Target, small ribosomal subunit protein uS19 from Thermococcus kodakarensis: MARKKEFRYRGYTLDELLNMSLEEFAKLLPSRQRRSLKRGLSPEQKKLLRKIRLAKKGKYNKPIRTHSRDMIVLPEMVGMTIHVYNGKEFVPVEIKEEMIGHYLGEFAMTRKVVQHGSPGVGATRSSMFVAVK

Starting design, an 80-residue minibinder: ENIYENGIGYLMLRMSDGKTVLVGKAENRKEFKEVIRNMLEIRERNPKVERAWILKWDEKKKVFKPYSYTFDEVRELLKQ

Backbone model:
């Protein structure tokens, strides 16, 4: 933490973001993510958010697992560990401030190999290219 | 904070359209440097690449920890 720059999202510190309602926070997001939150969370996303809130109160002590890769990382998730499904298994991911506003699934690795728009990039066993979507 | 210590890491690129591309997996210094070089090569060929991310396994906490870098910071990592 001592080596990190002070985090701000759209000019707000983490503490300021934590004091916002979900509706207020949604206004800071790009329009696609904003519309997603405004339309309402799916039942699975609601379950995830409930577990996160219980865990912050010390009332949920099991690993938090989810298939909701399209869940937007909220300020209240920072500092928590979420196990995100990647199509084969749950990957434990620590939520950092910089992840706010990203989709949760961006951080759950897959093992599929895909070509991206840069042909000619070599692959070795340790540097094999895999696109994550 | 030493990403070069032994332990699995996944090295990824954030595209300007919000997509994340996995460049490779690495478990030691040599492999990390190989993938970091590939990330820089991809950036040179693709202006839509904005940031680098490394997911590094933290054995003490039993989680993958994400680290975010600008490409100036990536170049500095390679020098280490």

The binder's fourth strand pairs with the target through backbone hydrogen bonds from Phe64 to target Pro92 and Glu94. Binder Trp53 and Leu55 cover target Phe107, while Tyr10 lies against target Met109. Residues numbered above 80 always belong to the target. Every structure here is predicted, and every binding outcome is inferred from those predictions, not measured.

## R14K+R45M

Binder Arg14 hydrogen-bonds to target His102 and forms a salt bridge with Glu106; Arg45, in the first helix, has no steady partner. Would you say R14K+R45M pushes affinity up or down?

Neither, the prediction suggests. Lysine keeps both interactions, probably because it keeps the positive charge. Met45 reaches Pro119 without evident benefit, and we stay with the starting design.

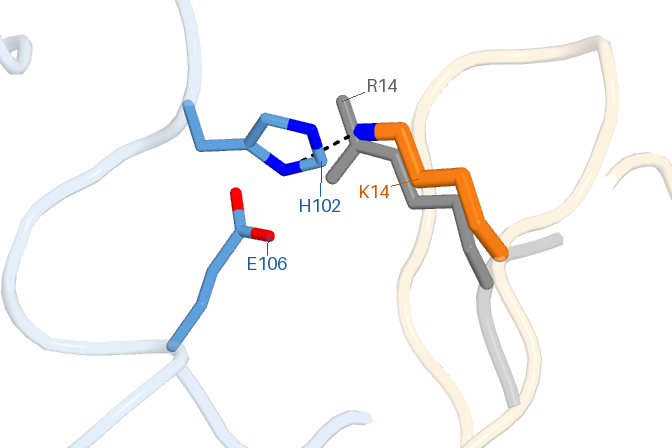
R14K beside target His102 and Glu106, with the old side chain gray, the new one orange and target residues blue. Here and below, any dashes link polar atoms that lie close in one sampled model; the description keeps to bonds found in a majority of the models.

## V23L+W57Y

Val23, on the second strand, grazes target Ser127 and Met128; Trp57, on the third, rests on Pro92. True or false: V23L+W57Y would favor binding.

False; it is predicted to disfavor binding. No reliable pose emerges, so contacts cannot tell us why or which change matters.

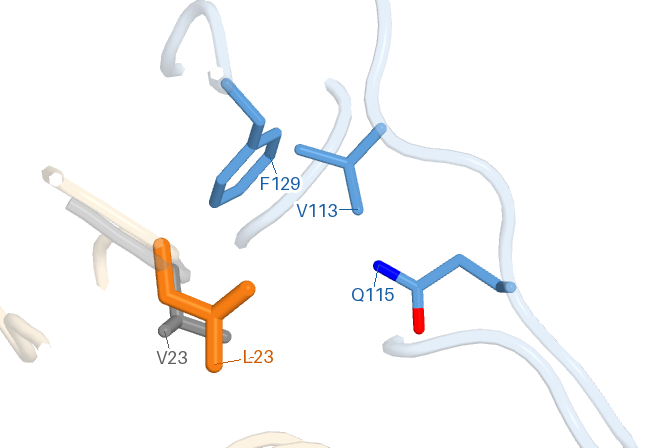
V23L near target Val113, Gln115 and Phe129, with the old binder laid onto the new pose.

## E41K+F64Y

Helical Glu41 has no lasting contact, while the Phe64 ring leans on target Val91. If we make E41K+F64Y, do we lose affinity?

No, predicted affinity is kept. Lys41 meets Pro119, and Tyr64 preserves the strand pairing while hydrogen-bonding to Arg111. These additions apparently bring little net benefit, and neither is carried forward.

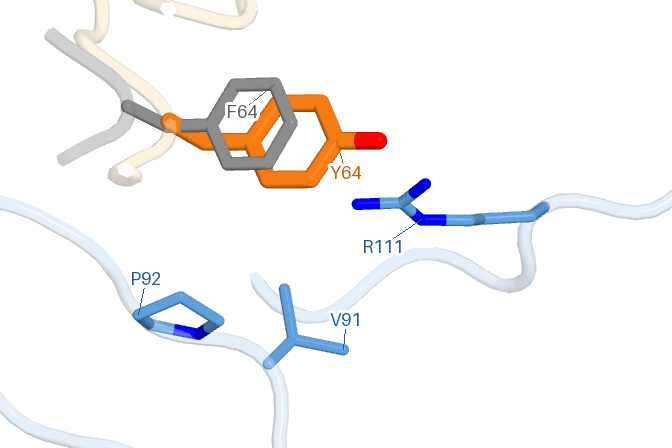
F64Y with target Val91, Pro92 and Arg111.

## K25Q

Lys25, on the second strand, makes no steady contact with the target. How does K25Q look for binding?

Promising: modelled binding improves, making this the best design so far. The binder shifts and Gln25 settles against Val113. Removing a positive charge may help beside a target loop carrying Arg111 and Lys112.

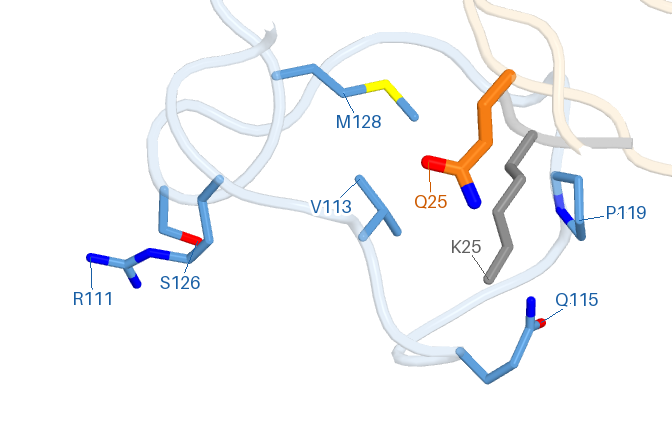
K25Q among target Arg111, Val113, Gln115 and Pro119.

## K62E+P66L

On the fourth strand, Lys62 brushes target Pro92, and Pro66 sits against Lys96 and Met99. Does K62E+P66L bind less well than the best design so far?

No, it is predicted to bind far better, and we keep both changes. Glu62 still only brushes Pro92, Leu66 rests on Met99, and binder Arg14 loses its salt bridge as the pose moves. Leucine may suit a strand and a greasy neighbor better than proline, and glutamate may suit this positively charged target. We cannot divide the credit.

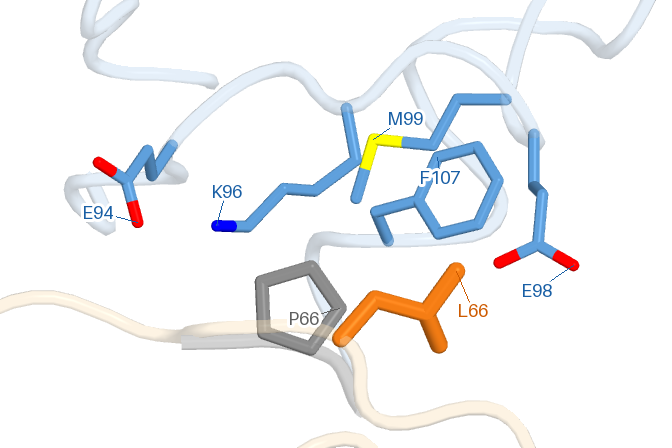
P66L with target Lys96, Met99 and Phe107.

## E31Y

Glu31, in the first helix, lacks a regular partner on the target. In your opinion, does E31Y move affinity up or down?

Neither way in the model, so we leave it behind. Tyr31 hydrogen-bonds to His116 and touches Ser118 and Gly120. This glycine-rich stretch may be too flexible to reward contact.

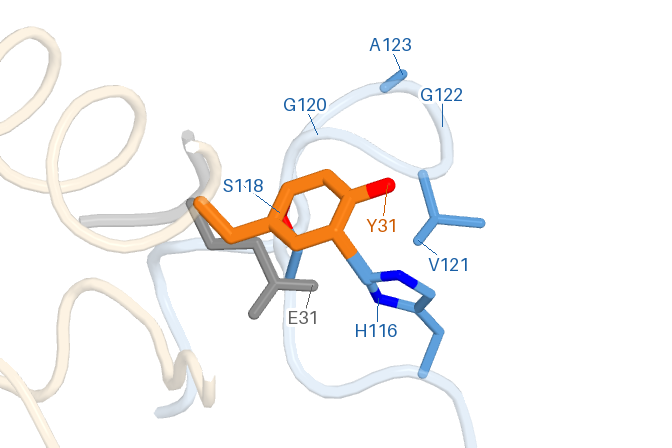
E31Y near target His116, Ser118 and Gly120.

## R51K+F64Y

Arg51, on the third strand, forms a salt bridge with target Glu98; Phe64 now touches Val91 and Val93. True or false: R51K+F64Y would strengthen binding.

False; predicted binding is about the same, and the pair is dropped. Lys51 retains the salt bridge and Tyr64 the packing and strand pairing, which probably explains the tie.

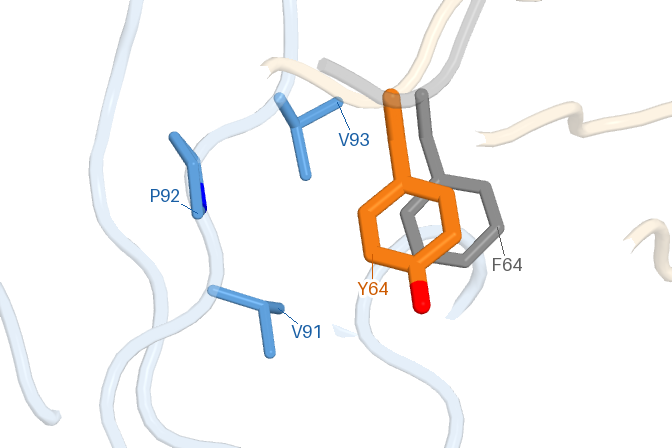
F64Y beside target Val91, Pro92 and Val93.

## F64Y+L66F

Phe64 lies on those same target valines, and Leu66 on Met99. Do we lose affinity with F64Y+L66F?

No, computed affinity holds. Tyr64 keeps its contacts, while Phe66 spreads across Lys96, Glu98, Met99 and Phe107. Covering more surface brings no clear gain, so leucine, which stays, may already be enough.

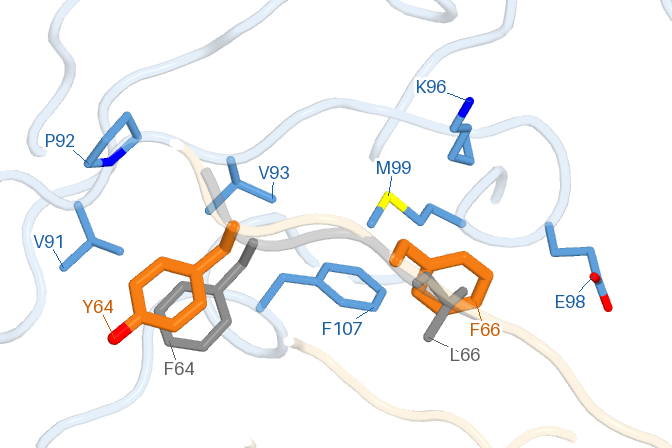
F64Y+L66F with target Val91, Val93, Lys96, Met99 and Phe107.

## V23E+E31Q

Val23 now skims target Met128 and Phe129, and Glu31 has no stable contact. What are the prospects for V23E+E31Q?

Mildly promising: predicted binding improves slightly, and both changes go forward. Neither new residue holds the target, so the effect is probably indirect. In the shifted pose, binder Tyr10 hydrogen-bonds to Thr110, Trp57 reaches Arg111 and Phe64 reaches Met109.

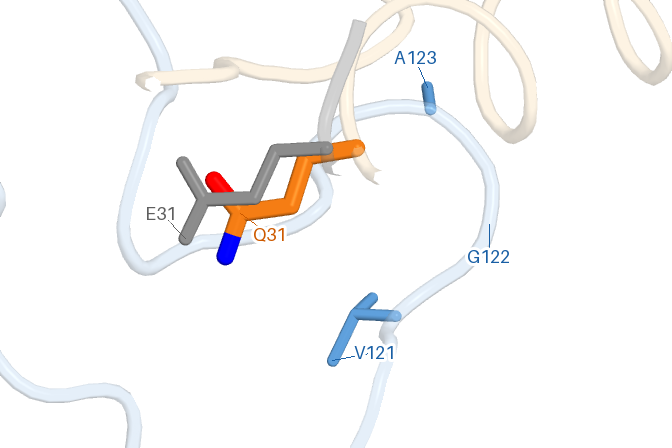
E31Q with target Val121, Gly122 and Ala123.

## Q25M+E27F

Gln25 now only grazes target Val113, while Glu27, in a binder loop, packs against it. Does Q25M+E27F bind less well than the best design so far?

Yes, far less well by prediction. Met25 makes only glancing contacts, Phe27 sits on Pro119 instead of Val113, and binder Tyr10 loses a hydrogen bond to Thr110. The two hydrophobic side chains may favor a poorer arrangement of this target loop.

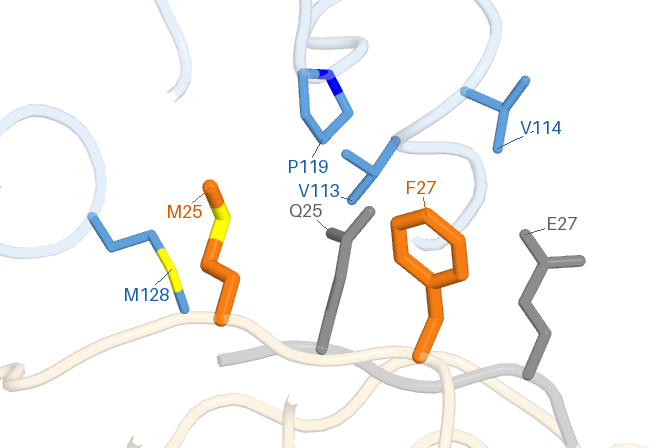
Q25M+E27F near target Val113, Pro119 and Met128.

## S68H

Ser68, on the fourth strand, hardly reaches target Glu98. Which way would you expect S68H to push affinity?

Down, and steeply, in the prediction. His68 does contact Glu98, but binder Trp53 loses that residue, Val63 loses Glu94 and Phe64 loses Val93. The larger side chain seems to pry the central interface out of position.

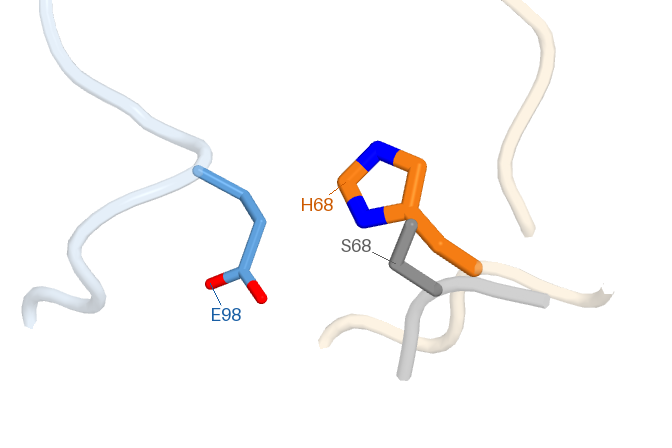
S68H beside target Glu98.

## E27R+R75K

Glu27 rests on target Val113; Arg75, in the second helix, has no consistent contact. True or false: E27R+R75K would favor binding.

False; the model has binding weaken. Arg27 keeps Val113 and hydrogen-bonds to the Gly120 backbone, but binder Tyr10 gives up a bond to Thr110. A positive charge may be unwelcome near this basic loop, although it is not tested alone.

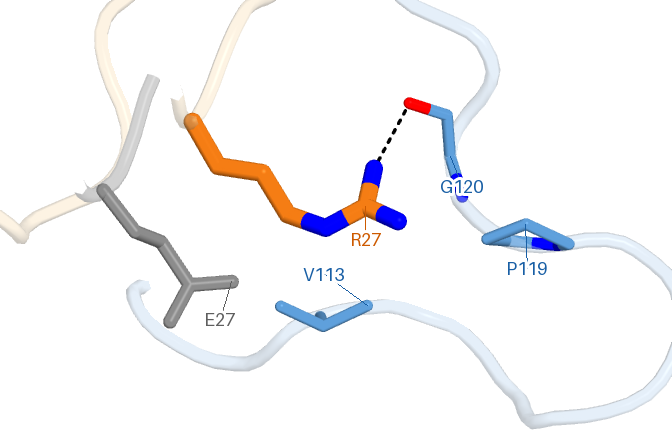
E27R with target Val113, Pro119 and Gly120.

## Y10I+V63T

Tyr10, on the first strand, lies on target Met109 and hydrogen-bonds to the backbone and side chain of Thr110. Val63, on the fourth, spans Pro92, Val93 and Glu94. If we make Y10I+V63T, do we lose affinity?

Yes, predicted affinity falls sharply. Ile10 keeps Met109 but has no hydroxyl to offer Thr110, and the more polar Thr63 touches only Pro92. Either loss could be responsible.

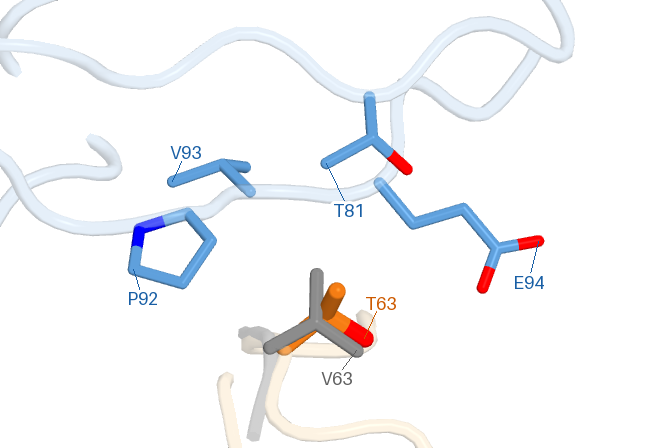
V63T with target Pro92, Val93 and Glu94.

## Y10I

Now only Tyr10 changes, the partner of target Met109 and Thr110. How does Y10I look by itself?

Poor; modelled binding deteriorates greatly, even with Val63 intact. Ile10 touches Met109 and Val113, but the Thr110 bonds vanish, and binder Ile8 and Trp57 both leave Arg111. Hydrophobic contact alone apparently cannot replace tyrosine's ring and hydroxyl.

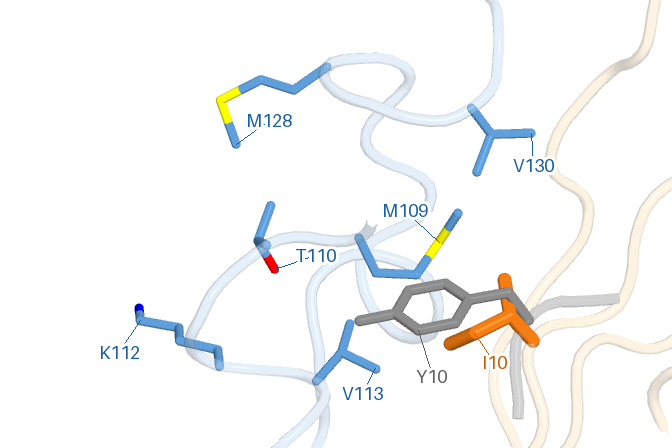
Y10I among target Met109, Thr110 and Val113.

## Q25M+F64Y

Gln25 skims target Val113, and Phe64 nestles among Val91, Val93, Met109 and Arg111. Does the Q25M+F64Y mutant bind less well than the best design so far?

Yes, slightly less well in the model. Met25 gains Pro119 and a backbone bond to Gly120. Tyr64 keeps the strand pairing but packs only against Val91, and binder Tyr10 loses its Thr110 bonds. The gains may partly offset the losses.

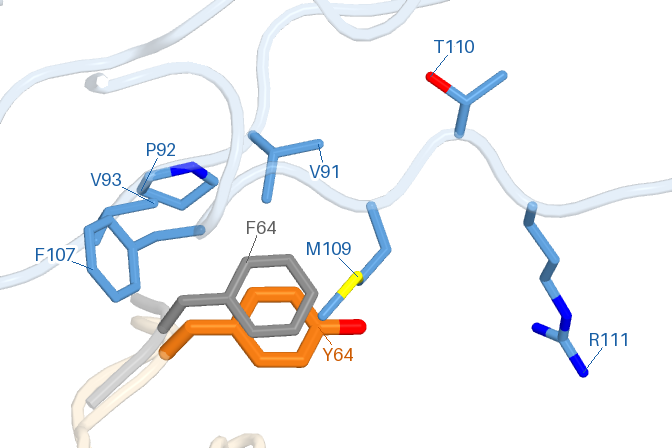
F64Y with target Val91, Val93, Met109 and Arg111.

## T20N

Thr20, on the second strand, now lightly touches target His102 and Glu106. What is your guess for T20N: affinity up or down?

Down, as computed. Asn20 hydrogen-bonds to both residues and the pose holds, so the contacts do not explain the loss. Perhaps threonine supports the strand better, or the new bonds fail to repay the cost of shedding water.

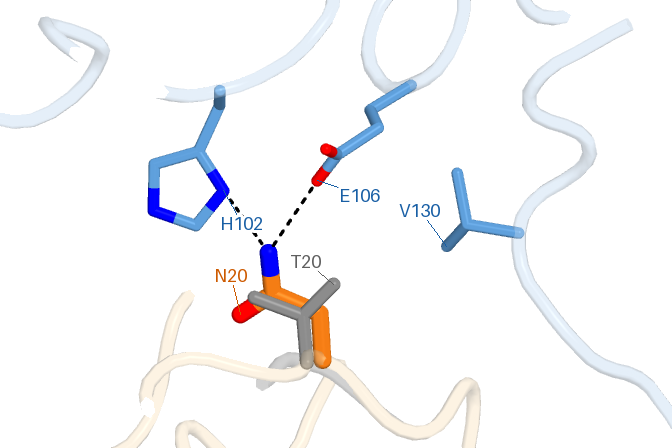
T20N beside target His102 and Glu106.

## E27M+E62K

Glu27 leans on target Val113, and Glu62 just reaches Pro92. True or false: E27M+E62K would help binding.

False; it is expected to hinder binding. Met27 leaves Val113 and only grazes His116, Lys62 stays marginal, and binder Tyr10 loses a bond to Thr110. Giving up two negative charges and adding a positive one plausibly hurts against a basic target, though neither change is isolated.

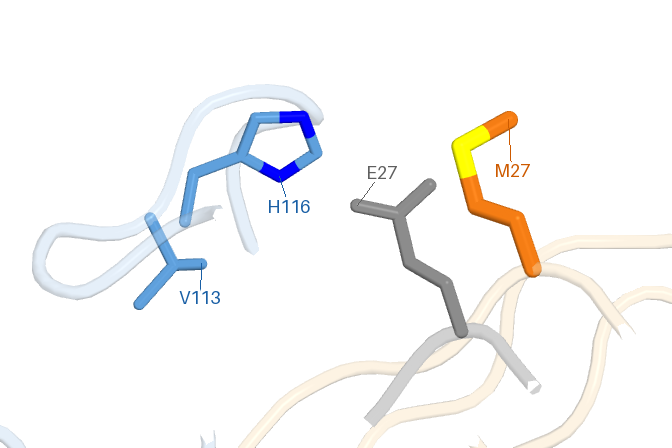
E27M near target Val113 and His116.

## I8W+F64Y

Ile8, in a binder loop, touches target Arg111 and Val113; Phe64 contacts Val91, Val93, Met109 and Arg111. Does I8W+F64Y cost us affinity?

No, predicted affinity is maintained, though without a gain to carry forward. Trp8 lies along Arg111 and Lys112, while Tyr64's packing narrows to Val91. Binder Tyr10 trades its Thr110 bonds for bonds to the backbone of Met109 and Arg111, which may compensate.

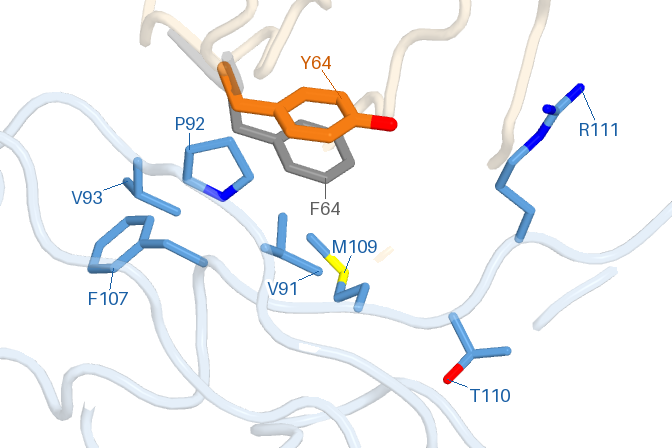
F64Y among target Val91, Met109, Thr110 and Arg111.

## What the predictions favor

The best design overall carries V23E+K25Q+E31Q+K62E+P66L: ENIYENGIGYLMLRMSDGKTVLEGQAENRKQFKEVIRNMLEIRERNPKVERAWILKWDEKKEVFKLYSYTFDEVRELLKQ

It is predicted to bind far better than the starting design, with a confidently modelled interface.

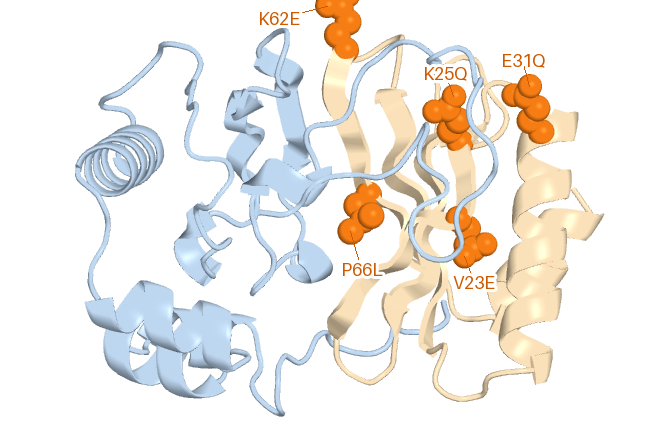
The final complex, with the target pale blue, the binder pale orange and side chains that differ from the start as orange spheres.

The predictions favor a binder strand paired with target Pro92 and Glu94 and surrounded by hydrophobic side chains: valine at binder position 63, an aromatic ring at 64, and leucine or phenylalanine at 66 against Met99. Tyrosine at 64 shows no advantage in any pairing tried. Alongside, binder Trp53, Leu55 and Trp57 cover a surface that includes Phe107, Met109 and Pro92.

At the target loop from Met109 to Val113, they favor tyrosine at binder position 10, where it can both pack and hydrogen-bond, supported by a hydrophobic residue at 8. Around the edges, they prefer glutamine to lysine at 25 and, less certainly, glutamate at 27 and 62.

They argue against isoleucine at 10, histidine in place of the small Ser68, asparagine at 20 and, on the evidence of paired changes, hydrophobic or positive residues at 27. Extra contacts with the target's tail around Pro119 earn little in these models, so they are a poor reason to disturb the paired strand, its hydrophobic neighbors or Tyr10.